# Designing a minibinder against a Bacillaceae DUF2493 protein

A tyrosine on one of the target's helices was the landmark of this site, offering a broad aromatic ring for binder side chains to gather around. Nearby lay a tryptophan, an isoleucine and several arginines. The target was a DUF2493 domain-containing protein from Bacillaceae, possibly a single domain of it, and the binder had 73 residues. All structures and binding effects described here were computed, and none was measured.

Target sequence: MVRVIIAGSRTFKDYDLLERETIDFLKDYRPSQVEVVSGTAEGADLLGEEFAKKKGCKIKRFFPNWDNLGKTAGYIRNGEMARYADKCIVFWNCISRGSEQMINIATREGLDLKVVKY

Starting binder: NPNMTPEEYEFASFDGPPPYEEYGLTLFEFVDALMELAKENPGVPADVFLKIVEKRMKEMAAEKARSGGKPNQ

The tyrosine was Y75. In the starting model, the binder's first helix lay against target R10, W66 and R97. Its second helix covered target Y75 and I76 and reached R83 and R108, while its third met L69 and I76. Each variant was made from the current lead, the best design so far, and compared with it. Mutations always refer to the binder.

## F11Q + V44S

F11Q + V44S scored far below the starting design. Binder F11 had rested against target R10, and the backbone of binder V44 had hydrogen-bonded to target N68. The variant could not be placed reliably, so neither polar replacement could be singled out as the cause.

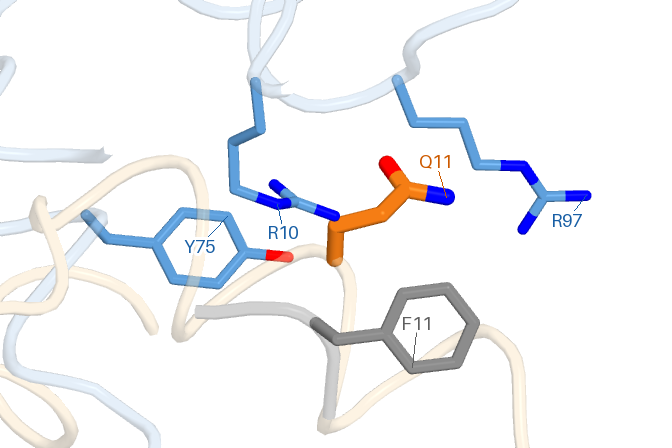
F11Q laid onto the earlier design's pose near target R10, Y75 and R97, with the old side chain gray, the new one orange and target residues blue. These views use one predicted model apiece and draw its polar contacts as dashes; a bond that most other predictions lack is treated as absent in the text.

## E10D + F28I + D32S

With E10D + F28I + D32S, predicted binding was essentially unchanged. The shorter aspartate at binder position 10 lost the salt bridge to target R77. I28 kept contact with target R108 and exchanged N104 for I105, while S32 replaced salt bridges to target R83 and R108 with a hydrogen bond to R83. These ion pairs seemed dispensable in this combination, but the starting design remained the lead.

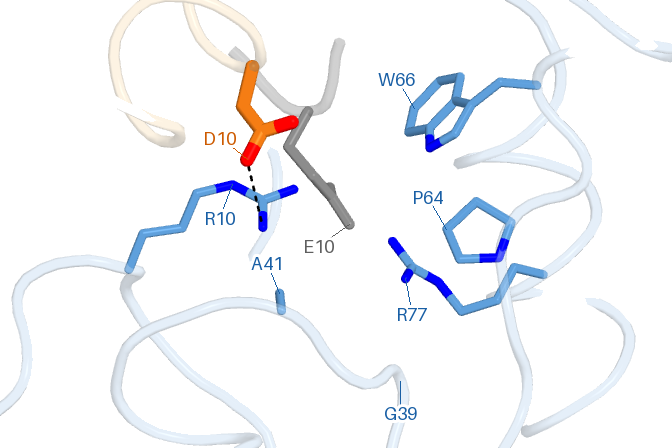
E10D with target R10, W66 and R77.

## E10Q + F14Y

The predicted effect of E10Q + F14Y was negative. Binder E10 had paired with target R77, and F14 had nestled among target G74, Y75, R97, G98 and Q101. Neither replacement held a stable contact, and the binder shifted. Removing the charge or adding a hydroxyl in a close-fitting spot could each have been responsible.

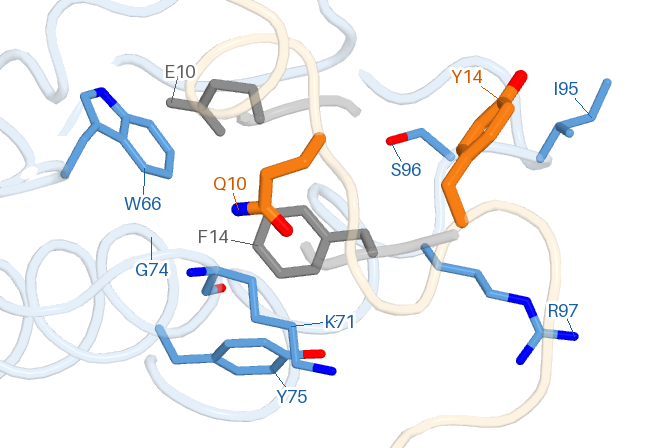
F14Y and E10Q with target W66, G74, Y75 and R97.

## F14L

F14L improved predicted binding and became the current lead. Leucine kept the contacts with target G74 and Y75 but gave up the ring's others. Elsewhere, binder P6 reached target W66 and binder Y9 gained a hydrogen bond to the backbone of target K71. A smaller hydrophobic side chain may have let the first helix settle more comfortably, despite touching fewer residues itself.

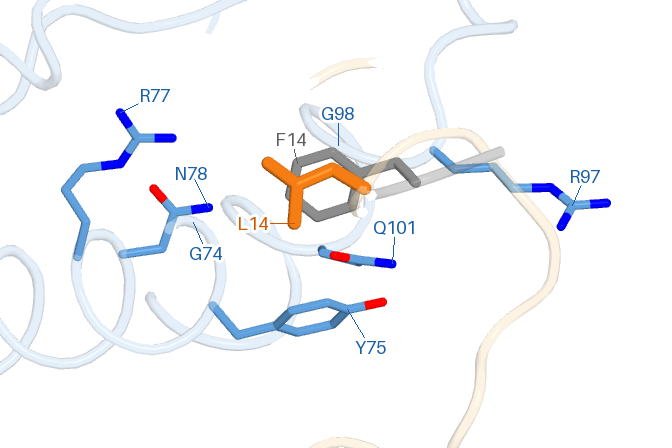
F14L with target G74, Y75, R97 and Q101.

## E10Q + F30L + D32L

Predicted binding fell sharply with E10Q + F30L + D32L, and no dependable pose emerged. The mutations removed the acids that had paired with target R77, R83 and R108, along with a ring that had lain against target Y75. Those salt bridges had been lost earlier at no clear cost, so their absence alone was an incomplete explanation.

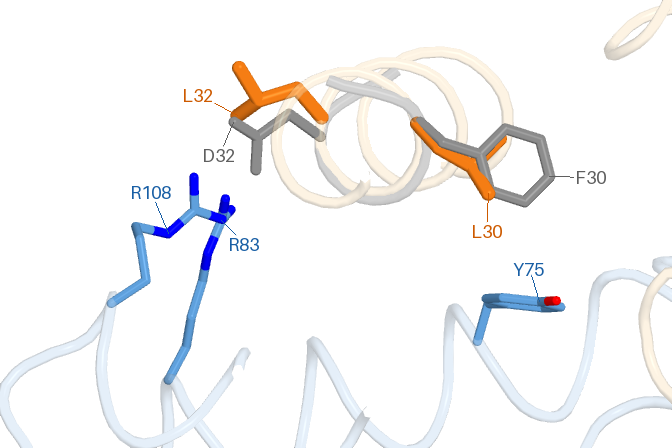
D32L and F30L laid onto the earlier design's pose near target Y75, R83 and R108.

## P6R + D15A + L34F

P6R + D15A + L34F also scored far below the current lead, leaving the binder's placement uncertain. Binder P6 had touched target W66, D15 had hydrogen-bonded to target S96 and the backbone of R97 and G98, and L34 had fitted against target T72, Y75 and I76. Crowding by phenylalanine was plausible, though not separable from the other changes.

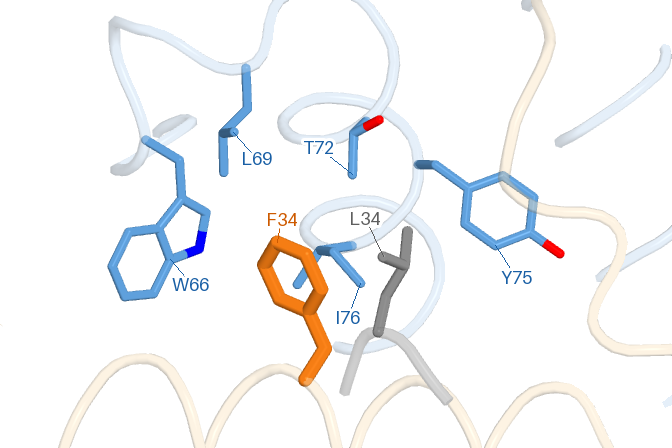
L34F with target T72, Y75 and I76.

## F11E

F11E left predicted binding about where it was. Phenylalanine had leaned on target R10, whereas glutamate only grazed it, forming no salt bridge despite the opposite charges. The ring appeared unnecessary, but the mutation was not kept.

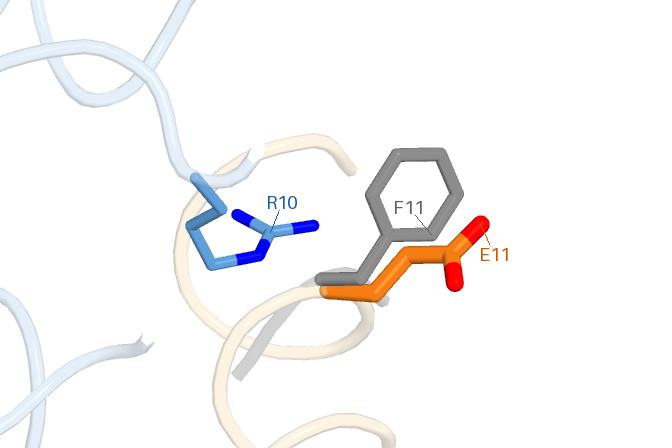
F11E beside target R10.

## F11E + L34A

The predicted effect of F11E + L34A was neutral, and the lead stood. Binder E11 again hardly reached target R10. Alanine at position 34 retained only target I76, but binder Y20 and F30 picked up contacts with target Y75 and T72, respectively. Neighbors may thus have compensated for the missing leucine.

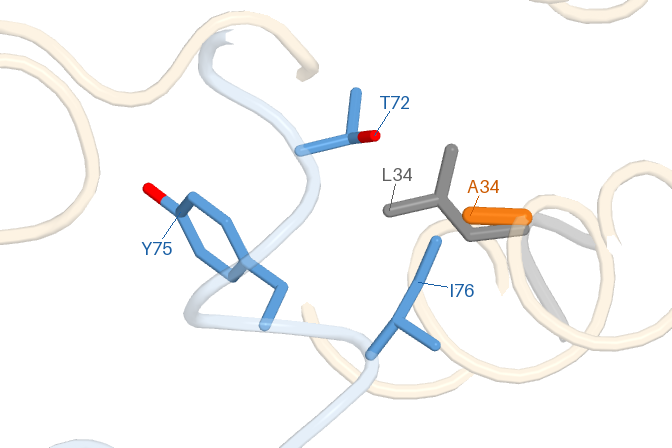
L34A with target T72, Y75 and I76.

## Y9K + L34A + A38K

Y9K + L34A + A38K scored above the current lead and replaced it. Binder K9 stayed against target W66 but lost the tyrosine's contacts with G70 and K71, and A34 again touched only target I76. Binder A38 had scarcely reached the target, whereas K38 lay along L69 and I76 and formed a salt bridge with E80.

Lysine suits such a boundary because its hydrocarbon stem can cover nonpolar surface while its tip meets an acid. That was an attractive explanation, although no variant isolated A38K.

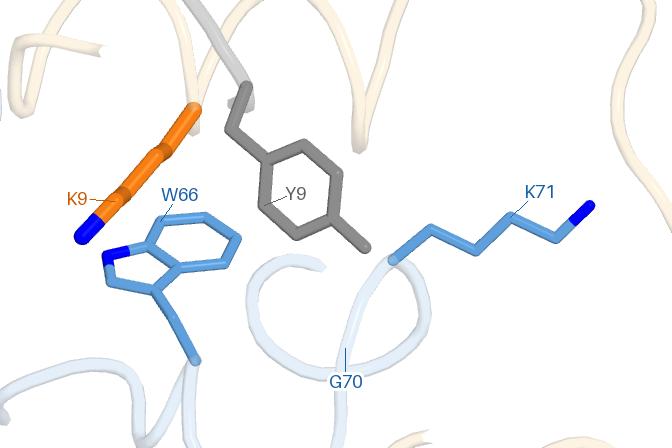
Y9K with target W66, G70 and K71.

## S13K + L27I

S13K + L27I greatly reduced predicted binding. Binder S13 had tucked against target W66 and K71, hydrogen-bonding to the backbone of K71 and G74, and lysine kept almost none of this. I27 retained target Q101 and I105 but lost Y75, as did binder L14. Either a long, charged residue in the serine's niche or poorer coverage of the tyrosine could have contributed.

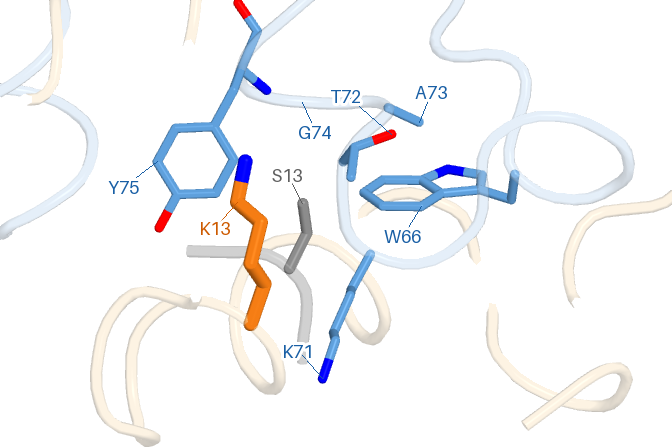
S13K with target W66, K71 and G74.

## A12V

Predicted binding was effectively the same with A12V, which was not retained. Alanine had only brushed target K71, and valine made no lasting contact. Extra hydrophobic bulk apparently had nothing to engage here.

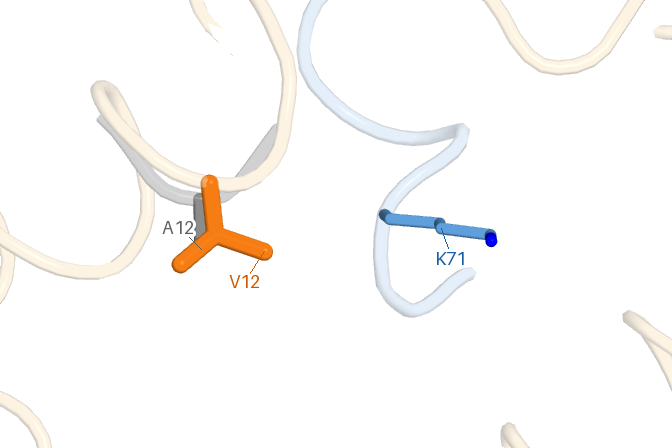
A12V near target K71.

## L27D + F28D

L27D + F28D scored level with the current lead and was set aside. Binder D27 gave up target Y75 and I105 for a salt bridge to R97 and a hydrogen bond to N104. D28 lost target N104 but paired with R108. At this arginine-rich edge, charge pairing seemed a roughly even trade for hydrophobic contact.

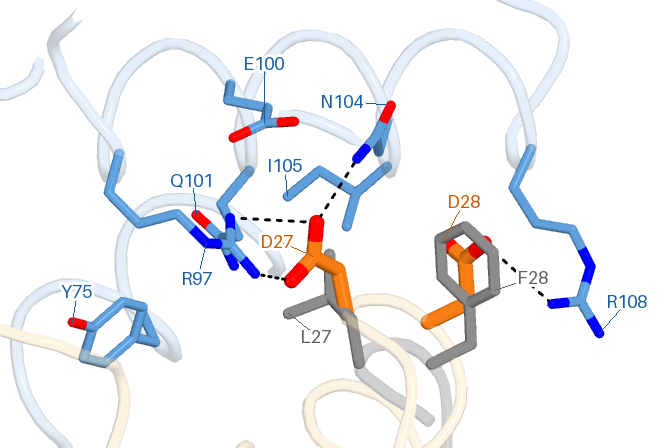
L27D and F28D with target Y75, R97, N104 and R108.

## F28D

F28D alone had no clear predicted effect, so the lead kept its phenylalanine. Aspartate again replaced the ring's contacts at target N104 and R108 with an ion pair to R108. An exposed salt bridge often gains little, since both partners must shed some water to form it.

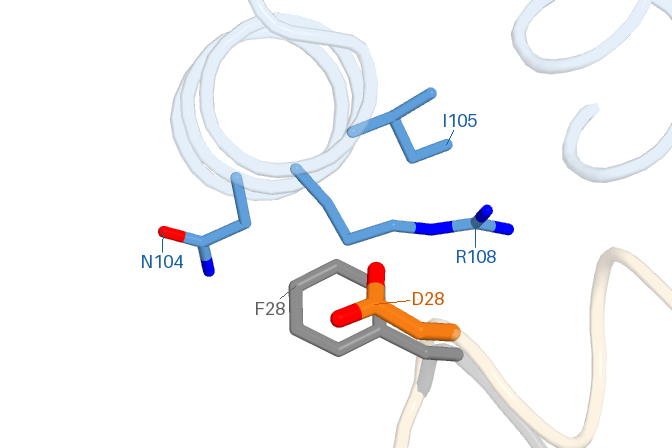
F28D with target N104, I105 and R108.

## F11E + D15S

The predicted effect of F11E + D15S was positive, making this variant the current lead. Binder D15 had been paired with target R10. Now E11 took over that salt bridge, while S15 only skimmed target R97. The backbone of binder L14 also gained a hydrogen bond to target R97, and binder K9 paired with target D67.

F11E had been neutral on an earlier lead that still carried D15. Removing that competing acid may have freed the arginine for E11, although D15S was never tested alone.

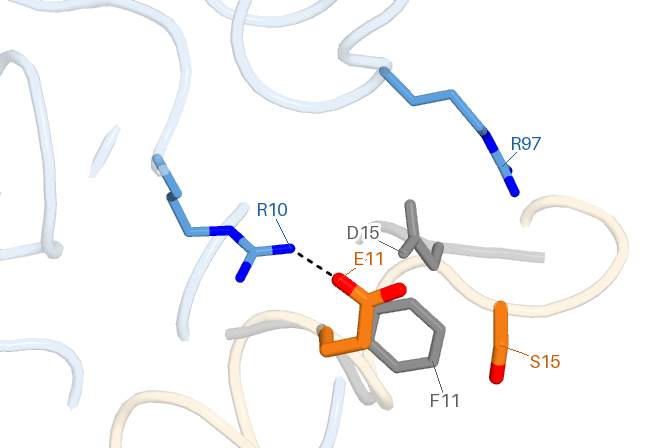
D15S and F11E with target R10 and R97.

## F30Y

F30Y produced no appreciable change in predicted binding and was not carried forward. The ring still lay against target T72 and Y75, and its new hydroxyl hydrogen-bonded to T72. That bond may simply have replaced one to water.

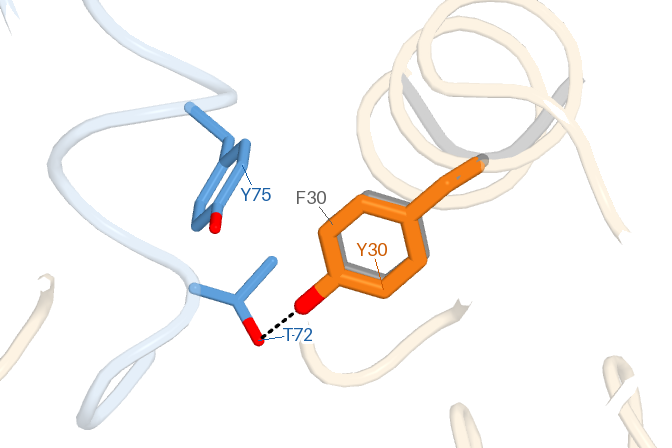
F30Y with target T72 and Y75.

## E11V + S13I + K38V

For E11V + S13I + K38V, the predicted effect was strongly negative. Binder V11 and V38 could not maintain the salt bridges to target R10 and E80, although V38 still touched L69 and I76. I13 kept the serine's contacts with target W66 and K71, but binder K9 lost W66 and D67. Lost charge pairing was a plausible cause, with crowding at position 13 another.

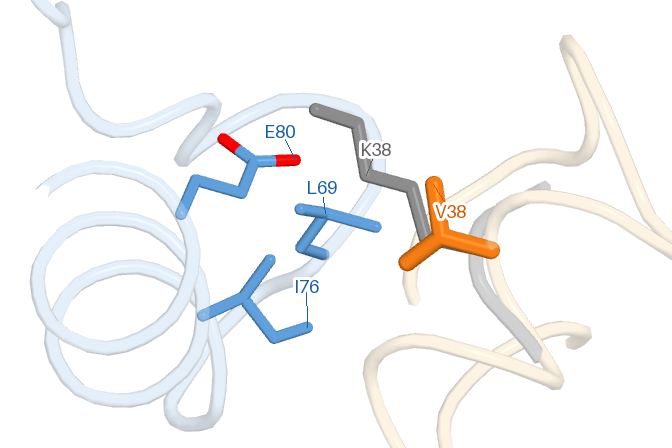
K38V with target L69, I76 and E80.

## E11D + F49T

Predicted binding was much reduced by E11D + F49T. The shorter acid still paired with target R10, though it packed less against it. Threonine at position 49 kept target L69 but lost I76, while binder V31 and M35 lost target Y75 and I76, respectively. This suggested a loosened hydrophobic center, without excluding a cost from E11D.

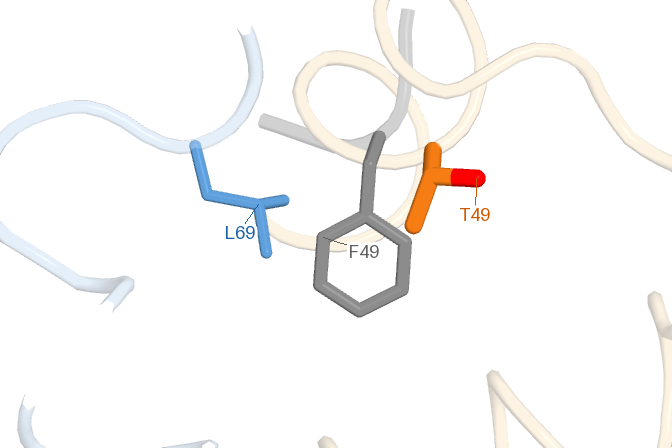
F49T near target L69, with the old binder laid onto the new pose.

## A34V

A34V scored far below the current lead. Valine touched target I76 just as alanine had, so the local contacts did not explain the drop. Farther away, the salt bridge from binder K9 to target D67 and the hydrogen bond from binder L14 to target R97 disappeared. Since the larger leucine had been tolerated earlier, size alone was an unlikely cause. Valine branches close to the backbone, which may have strained the helix or its fit.

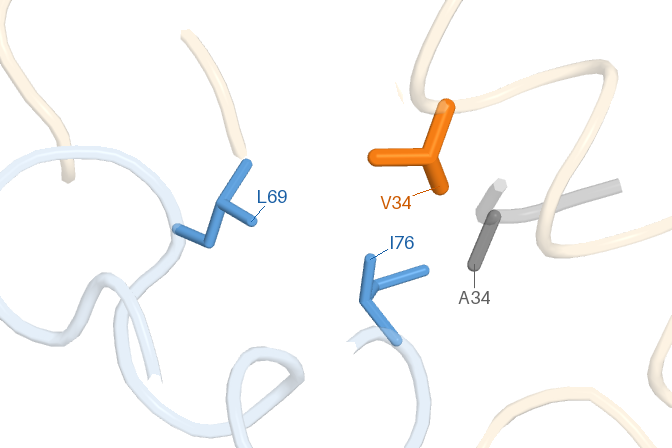
A34V with target L69 and I76.

## The final design

The best design overall carried Y9K + F11E + F14L + D15S + L34A + A38K. It scored far above the starting binder, and its interface was predicted with confidence.

Final binder: NPNMTPEEKEEASLSGPPPYEEYGLTLFEFVDAAMELKKENPGVPADVFLKIVEKRMKEMAAEKARSGGKPNQ

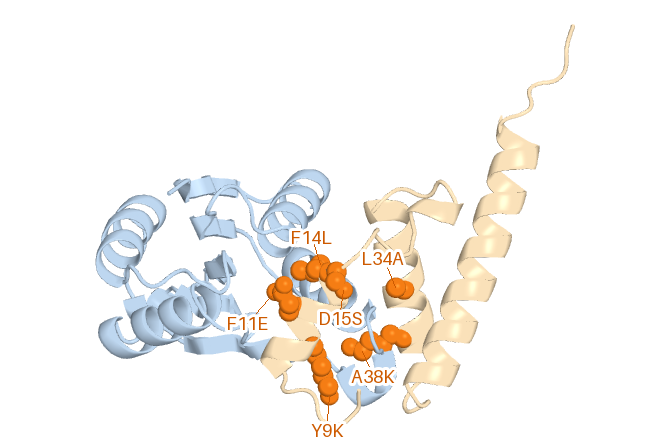
The whole final complex, with the target pale blue, the binder pale orange and side chains that differ from the start as orange spheres.

## What this target wants from a binder

The predictions favored a hydrophobic center. Binder P19, Y20, L27, F30 and V31 surrounded target Y75, while A34, M35 and F49 covered target I76. Position 30 accepted either phenylalanine or tyrosine. The single mutations favored leucine over phenylalanine at 14 and alanine over valine at 34.

Around that center, the models favored long, charged side chains within reach of a partner: binder K9 by target W66 and D67, K38 by target E80, and E11 by target R10, with serine at 15. These arrived in combinations, so their individual contributions remained uncertain. Binder E10 and D32 paired with target arginines, and the binder's backbone at 14, 16, 44 and 46 hydrogen-bonded to target R97, N68 and D67. Positions 27 and 28 accepted hydrophobic or acidic residues, and position 12 offered little.

The clearest thing to avoid was valine at 34. More tentatively, because other mutations accompanied them, the predictions argued against enlarging S13, shrinking F49, placing glutamine at 10, or replacing the charges at 11 and 38 with valine.